Designing a minibinder against a Sphingobacterium DUF2314 domain-containing protein

The target is a DUF2314 domain-containing protein from Sphingobacterium, or possibly one domain of it: MILQSKNRTMSNSFALLLVCSLFLYSCQNGIKEKIKNDDIIEFQKDDEVMNHAMDEANKTFKNFDIAFQQPQEGYESFAIKVKFDTEDGGGEHIWIGDLTSDGKSYSGTVNNEPQLTKAVKFGDRVTIDPKTISDWMYLDKGVLLGGYTIRVMKNNLSDDERKAFDQEVGFIIED

The starting minibinder: MTEEEKKIEKLKKRLLNLVPGGLTVESIELEIGEEEATLTLTAKNKKGEEKEFEFTADPDNVAAAFFRAKMQLENFTPPEN

Predicted complex (target, then binder):
């Protein structure tokens, strides 16, 4: 009766399951539109920018290491973004939080509900393979460090979406 | 059409015209309830496999559901081929 997951979180398995059942009654195709060549070209440019952001994250990962190993007052919300394989041969990038280190590797908790990958579940603890890292972040007194893919994604938002993003994330992105 | 409905139609159109992370959005449904707005979308990968996604937001801030959808779709990487 009641759809449980009424939260504003990025993922919720109960709500997903219920919506899937109800959606099976839909026969709606009416909002599907053809993709124009111009739109396709613009989208491919965005993919290149995202790939560059992931490269920058990996090139600068030592900054994350230093901050995590020698945390200063005001450092918080350390997280590493990890690519998990999906069944179609692609990947799903998921933020891993609640991090610990044994001096060789980071381990942490899957804090978002996986949508495509079956390699992990929400709440799993994982040991992070450095080759799968696609981003990193932490906050310094509420200001974002790293988060290269977050910056690309924010730049791709419309004005209304960006306003909602800024109100929700609770941290400051400087440029 | 109200200004809010125009904004929602723009947001829907942008999602339908994008192929982020190798997925094509095929359908979008927005339901605005008393406590929650729910955006449901169906996307298809290049193999033709369909997946349904749900994103929520406050009823008076539906743009948040759309940015969450964009951000989630941008977190997918297509197969190399």
């Amino acid at each position: 009766m009641i759809l449980q997951s009424k939260n504003r979180t990025m993922s919720n398995s109960f709500a997903l399951l219920l919506v899937c059942s109800l959606f099976l009654y839909s026969c709606q195709n009416g909002i599907k539109e053809k993709i124009k060549n111009d739109d396709i070209i613009e989208f491919q440019k965005d993919d290149e920018v995202m790939n560059h952001a992931m490269d920058e994250a990996n090139k600068t990962f030592k900054n994350f290491d230093i901050a995590f190993q020698q945390p200063q007052e005001g450092y918080e919300s350390f997280a590493i973004k990890v690519k998990f394989d999906t069944e179609d041969g692609g990947g799903e990038h998921i933020w891993i939080g609640d991090l610990t280190s044994d001096g060789k590797s980071y381990s942490g908790t899957v804090n978002n509900e996986p949508q495509l990958t079956k390699a992990v579940k929400f709440g799993d603890r994982v040991t992070i393979d450095p080759k799968t890292i696609s981003d990193w972040m932490y906050l310094d007194k509420g200001v974002l460090l790293g988060g290269y893919t977050i910056r690309v994604m924010k730049n791709n938002l419309s004005d209304d979406e960006r306003k909602a993003f800024d109100q929700e994330v609770g941290f400051i992105i400087e440029d | 059409m109200t200004e809010e409905e125009k904004k929602i139609e723009k947001l829907k159109k942008r999602l339908l015209n994008l192929v982020p992370g190798g997925l094509t959005v095929e359908s979008i449904e927005l339901e605005i309830g008393e406590e929650e707005a729910t955006l449901t979308l169906t996307a298809k990968n290049k193999k033709g496999e369909e997946k349904e996604f749900e994103f929520t937001a406050d009823p008076d801030n539906v743009a948040a559901a759309f940015f969450r959808a964009k951000m989630q779709l941008e977190n997918f990487t297509p197969p190399e081929n």

All structures and binding outcomes described here are computed, and none has been measured.

Step 1 makes two binder changes, Glu49→Asp in the third strand and Phe67→Tyr in the second helix, and predicted binding is about the same. Neither residue at 49 holds a steady contact. Tyr67 keeps the old ring's place against the target's Leu157, Glu161, Ala164, Phe165 and Glu168, and adds a hydrogen bond to Glu168 as the binder shifts. With no net gain, the starting design remains the template, the best design so far, on which each step builds.

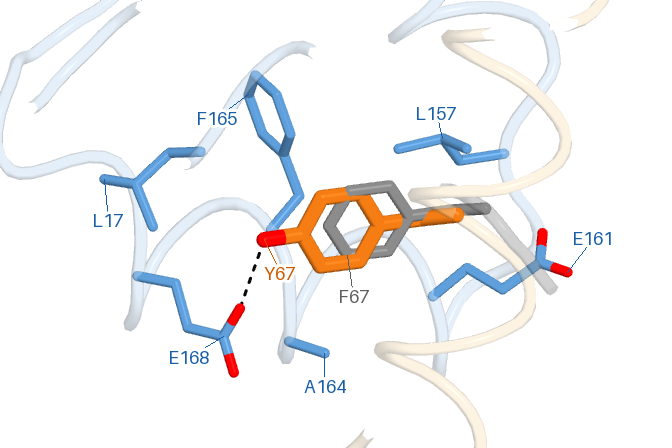
Phe67→Tyr near the target's Leu157, Phe165 and Glu168, with the old binder laid onto the new pose, the old side chain gray, the new one orange and target residues blue. The close-ups each come from a single predicted structure, whose polar contacts are dashed; only those that persist from model to model count as bonds in the text.

Step 2 tries Phe67→Lys, giving a far poorer predicted binder. The variant cannot be placed reliably on the target. Although acidic target residues lie nearby, a flexible, charged chain probably cannot cover Leu157, Ala164 and Phe165 as either aromatic ring does. Phe67 stays.

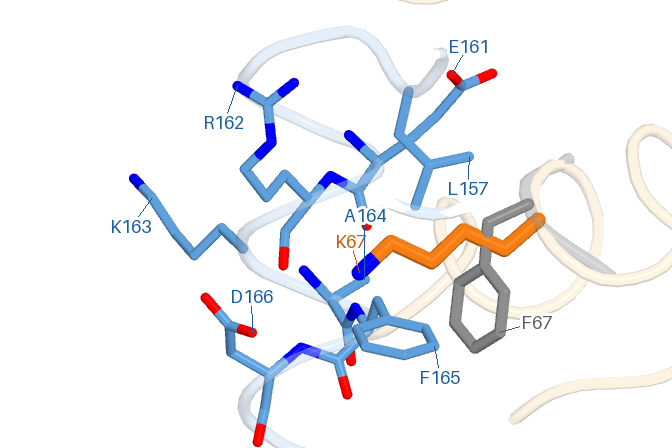
Phe67→Lys laid onto the earlier design's pose, near the target's Leu157, Glu161 and Phe165.

Step 3 changes Leu16→Asp in the first helix, and the result is a much poorer predicted binder, with no trustworthy pose. Leu16 only grazes the target's Ile35, so the contacts explain little. The leucine may support the binder's own fold, which a short, charged side chain could upset. It is retained.

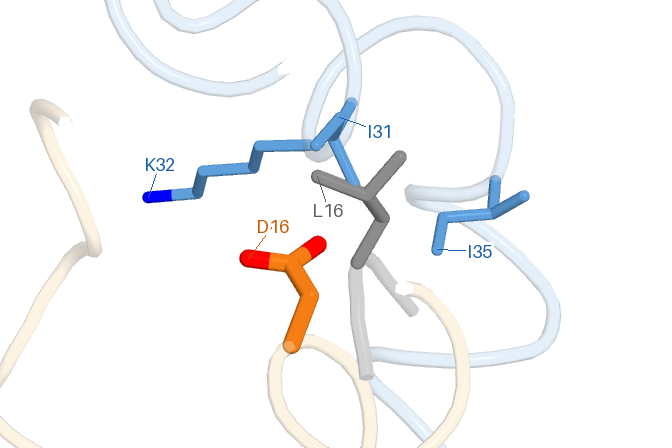
Leu16→Asp with the target's Ile31, Lys32 and Ile35.

Step 4, Glu54→Ile in the third strand, yields neither a better nor a poorer predicted binder. Neither side chain steadily meets the target, which may be why swapping a charge for a hydrophobic group matters so little. The binder's Lys70 loses contact with the target's Leu157, and the template is unchanged.

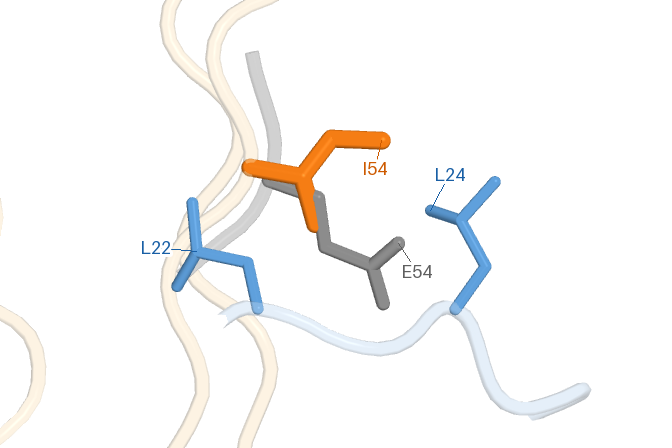
Glu54→Ile with the target's Leu22 and Leu24, the old binder laid onto the new pose.

Step 5 makes Pro79→Phe in the binder's tail, and this is a poorer predicted binder. Proline rests against the target's loop at Asp88, Gly89 and Gly90, whereas phenylalanine merely brushes Gly90. The pose moves, and the binder's Lys47 leaves Asp88. A compact, rigid residue seems to suit this glycine-rich surface better than a bulky ring, so Pro79 stays.

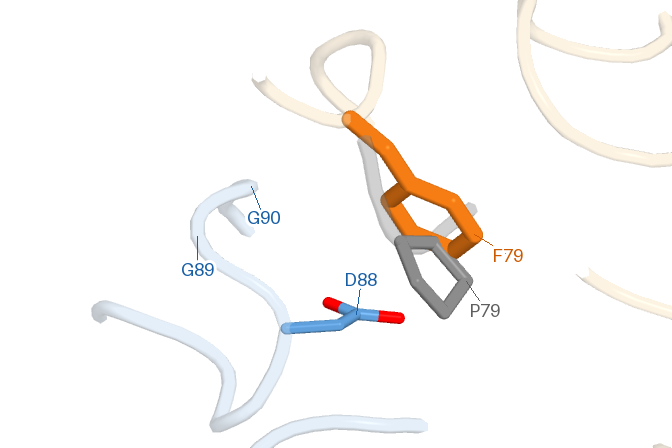
Pro79→Phe beside the target's Asp88, Gly89 and Gly90.

In step 6, Thr77→Lys in the same tail produces a poorer predicted binder. Both residues pair their backbone with the target's Gly91, but threonine also hydrogen-bonds to His93. In the shifted pose, lysine gives up that bond and lies against the target's Lys83. The lost bond and the neighboring positive charges could both contribute, and Thr77 is kept.

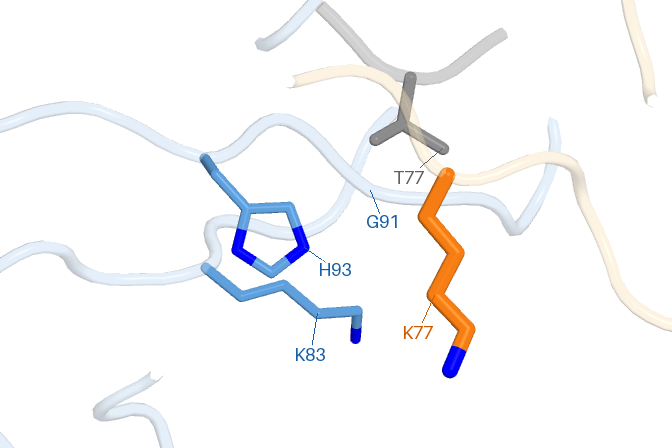
Thr77→Lys among the target's Lys83, Gly91 and His93.

Step 7 swaps Lys70→Arg in the second helix, and the variant is a poorer predicted binder. Lysine hydrogen-bonds to the backbone of the target's Asn156, lies along Leu157 and forms a salt bridge with Glu161. Arginine keeps the charge but makes only glancing contacts, and as the binder moves, its Phe66 and Met71 lose the target's Glu161 and Phe165, respectively. The site appears to depend on lysine's reach and small tip, so Lys70 remains.

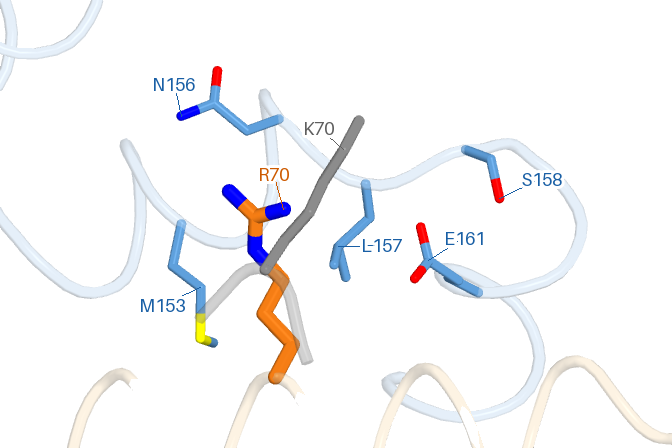
Lys70→Arg near the target's Asn156, Leu157 and Glu161.

Step 8 combines Pro20→Tyr, in the loop after the first helix, with Glu26→Val in the first strand, making a better predicted binder. Position 20 has no steady contact before or after. Position 26 trades a salt bridge with the target's Lys32 for faint contact with Ile35, Lys36 and Asn37 as the pose shifts. These contacts do not explain the gain. Valine favors strands and removing proline frees a loop, but neither change can be credited alone. Both enter the template.

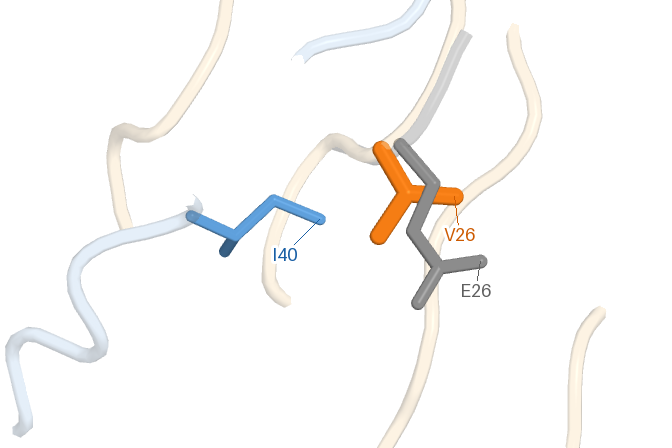
Glu26→Val with the target's Ile40, the old binder laid onto the new pose.

Step 9 brings Ser27→Gln and Glu31→Gln to the first strand, leaving predicted binding essentially level. Position 27 skims the target's Lys34 and Ile35 either way. Gln31 turns a faint contact with the target's Ile31 into a backbone hydrogen bond, while the binder's Lys70 loses its bond to the target's Asn156. Gain and loss may cancel, and neither change is carried forward.

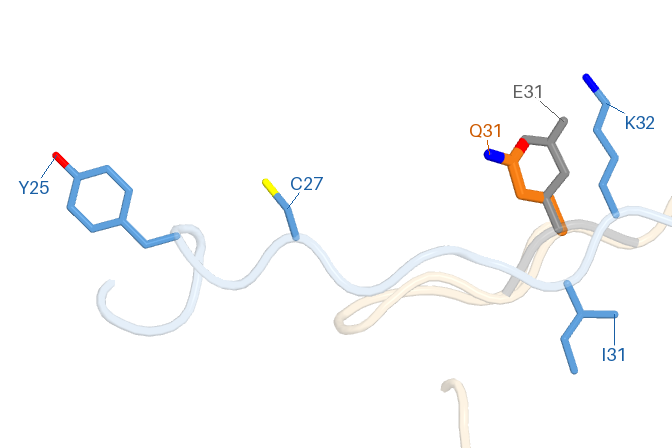
Glu31→Gln near the target's Cys27, Ile31 and Lys32.

Step 10 pairs Glu54→Ser in the third strand with Phe66→Tyr in the second helix, and the design is a far poorer predicted binder. Position 54 still has no steady partner. Phe66 sits against the target's Glu161, which Tyr66 hardly reaches. The pose shifts, and the binder's Ala63 and Phe67 lose the target's Asp160 and Phe165, respectively. The added hydroxyl may unseat the helix, though serine could also weaken the strand. Both changes are dropped.

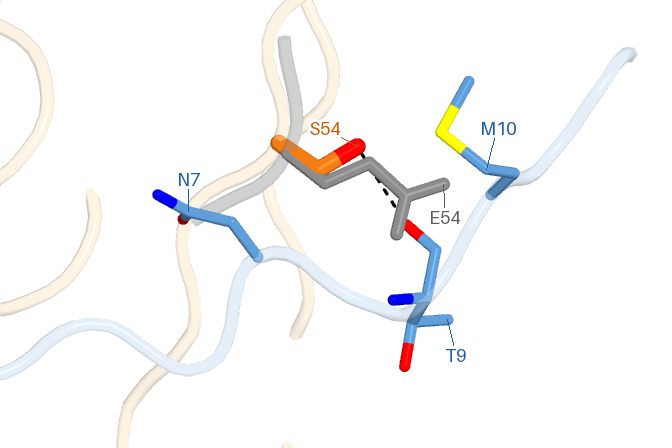
Glu54→Ser with the target's Asn7, Thr9 and Met10, the old binder laid onto the new pose.

Step 11 makes Phe76→Tyr just after the second helix, and this is a better predicted binder. Phenylalanine contacts the target's Glu92, Gln115 and Leu116. In a shifted pose, tyrosine keeps Leu116 and both touches and hydrogen-bonds to Asp88. The binder's Asn45 and Lys47 also gain hydrogen bonds to that aspartate, although its Glu49 brings a like charge close. The hydroxyl plausibly helps organize a polar network while the ring preserves hydrophobic contact. Tyr76 joins the template.

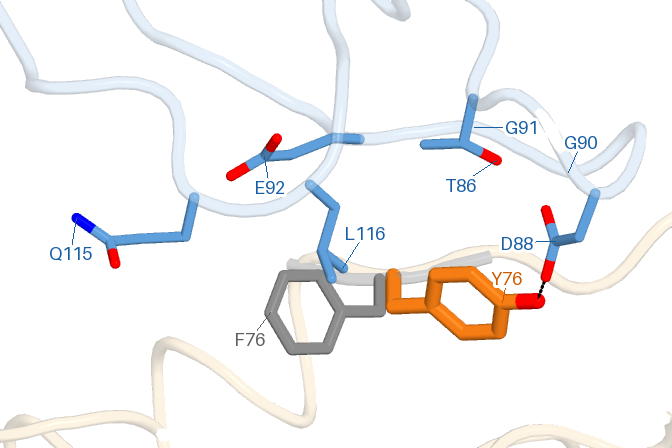
Phe76→Tyr among the target's Asp88, Glu92, Gln115 and Leu116.

With Val19→Lys in the loop after the first helix, step 12 gives a better predicted binder. Valine touches the target's Phe43, whereas lysine lies against Asp46 and Asn156 and pairs its backbone with Asp46. The binder's Tyr20 now reaches the target's Val49 and Val152, and its Arg14 gains a salt bridge with Glu161, though its Glu74 loses contacts. The long, polar side chain seems to let the whole loop settle more favorably. The template takes on Lys19.

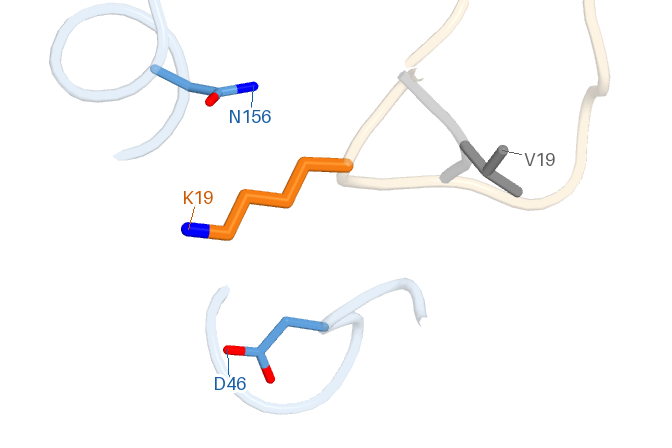
Val19→Lys beside the target's Asp46 and Asn156, the old binder laid onto the new pose.

Step 13 changes Leu16→Thr in the first helix and Lys51→Leu in the third strand, for a much poorer predicted binder. Position 16 touches the target's Asn37 either way. Leu51 keeps contact with the target's Leu116 but cannot make lysine's hydrogen bond to the Gln115 backbone. The pose moves, and the binder's Lys19 loses its backbone bond to the target's Asp46. A need for leucine at 16 would fit step 3, but either change could be responsible, and neither is kept.

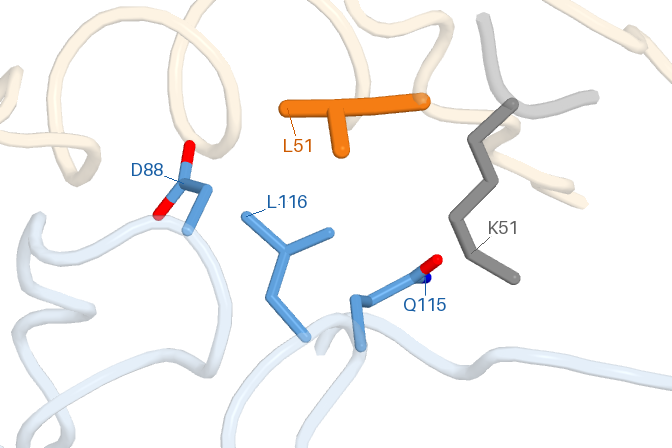
Lys51→Leu near the target's Asp88, Gln115 and Leu116.

Step 14 tries Arg14→Ile in the first helix, which is a poorer predicted binder. Arginine hydrogen-bonds to the backbone of the target's Asn156, touches Ser158 and forms a salt bridge with Glu161. Isoleucine, short and uncharged, only grazes Ser158. The binder's Lys19 and Tyr20 lose contacts too, suggesting that arginine helps hold their loop in place. Arg14 stays.

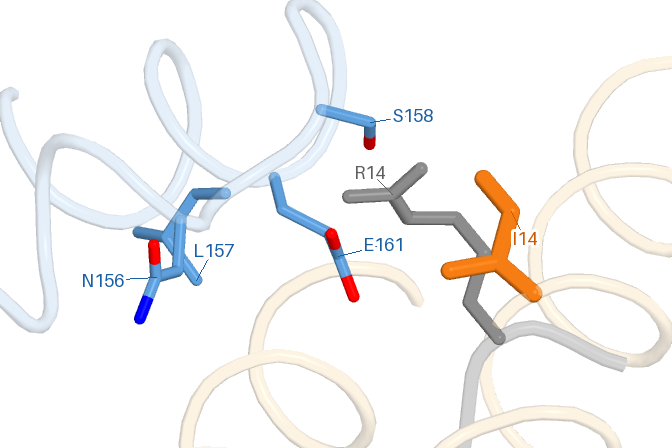
Arg14→Ile beside the target's Asn156, Ser158 and Glu161.

Step 15 introduces Glu5→Trp in the first helix and Glu36→Arg in the loop after the first strand, and a poorer predicted binder results. Neither position steadily contacts the target before or after, so the cause is unclear. The pose does shift, with the binder's Lys19 losing its bond to the target's Asp46 and its Tyr20 leaving Val49. The template keeps both glutamates.

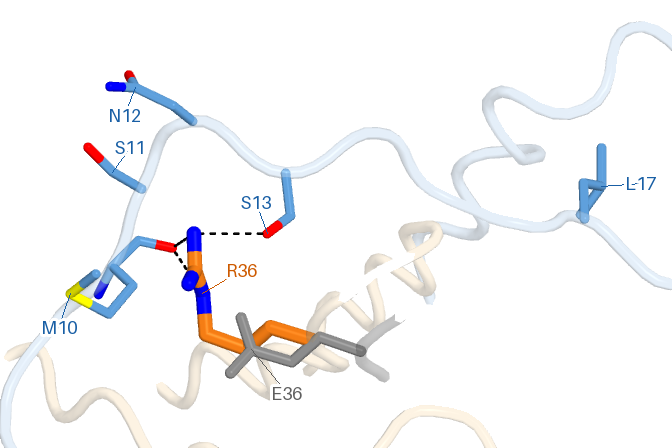
Glu36→Arg with the target's Met10, Ser11, Asn12, Ser13 and Leu17.

In step 16, Val26→Asn in the first strand makes a comparable predicted binder. Val26 pairs its backbone with the target's Asn37, while Asn26 only brushes it, and the binder's Val25 also loses its bond to Asn37 as the pose moves. This end of the strand pairing appears able to loosen at little cost. Val26 remains in the template.

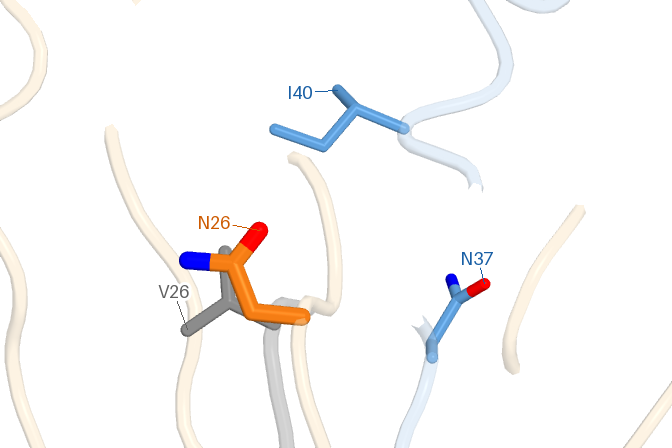
Val26→Asn near the target's Asn37 and Ile40.

Step 17 combines Leu30→Met in the first strand with Met71→Phe in the second helix, and the variant is a poorer predicted binder. Leu30 pairs its backbone with the target's Glu33, but Met30 has no steady contact. Phe71 meets the same target residues as methionine: Met153, Leu157 and Phe165. The pose shifts, and the binder's Arg14 loses its bonds to the target's Asn156 and Glu161. Weaker strand pairing or the stiffer ring could be the cause, and neither change is adopted.

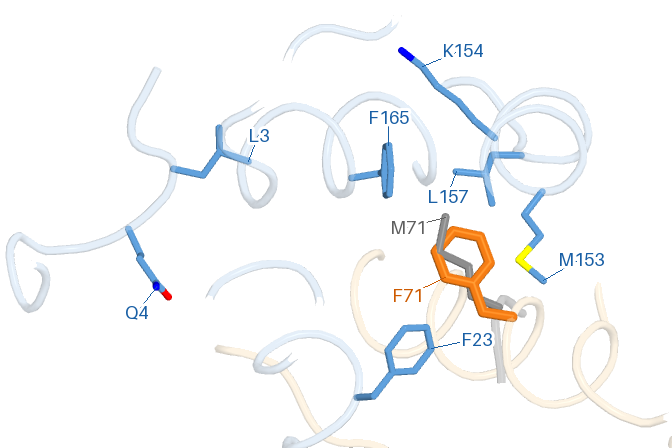
Met71→Phe near the target's Met153, Leu157 and Phe165.

The best design overall is the template from step 12, carrying Val19→Lys, Pro20→Tyr, Glu26→Val and Phe76→Tyr. It is a far better predicted binder than the start, with a confidently modelled interface: MTEEEKKIEKLKKRLLNLKYGGLTVVSIELEIGEEEATLTLTAKNKKGEEKEFEFTADPDNVAAAFFRAKMQLENYTPPEN

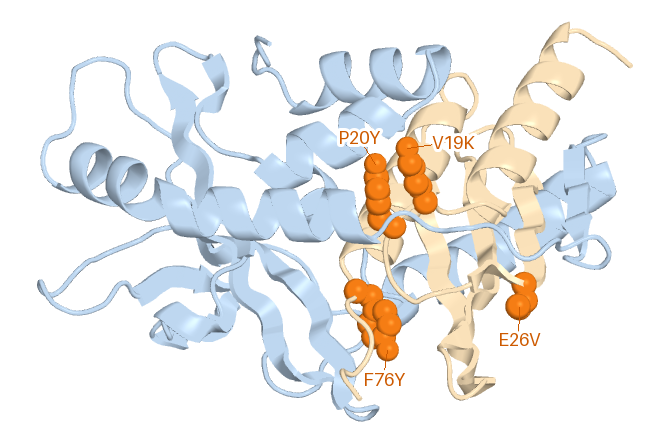
The final complex, with the target pale blue, the binder pale orange and the side chains that differ from the start shown as orange spheres.

The predictions favor a binder that covers the target's hydrophobic patch at Met153, Leu157 and Phe165, with an aromatic ring at binder position 67 and Met71 beside it. At the patch's edge, they favor the binder's Arg14 and Lys70, which each bond to the target's Asn156 backbone and Glu161. Nearby, the binder's Lys19 meets the target's Asp46, while its Tyr20 covers Val49, Met50 and Val152.

Around the target's stretch from Asp88 to His93, the predictions favor tyrosine at binder position 76 to bond with Asp88, threonine at 77 to bond with His93, and compact proline at 79. The binder's first strand pairs with the target's backbone from Ile31 to Asn37, and position 26 accepts valine or asparagine.

The changes predicted to weaken binding, and so worth avoiding, are lysine at binder positions 67 or 77, aspartate at 16, isoleucine at 14, arginine at 70 and phenylalanine at 79. Keeping the binder's Leu30, Lys51, Phe66 and Met71 also looks prudent, though each is changed only alongside another residue.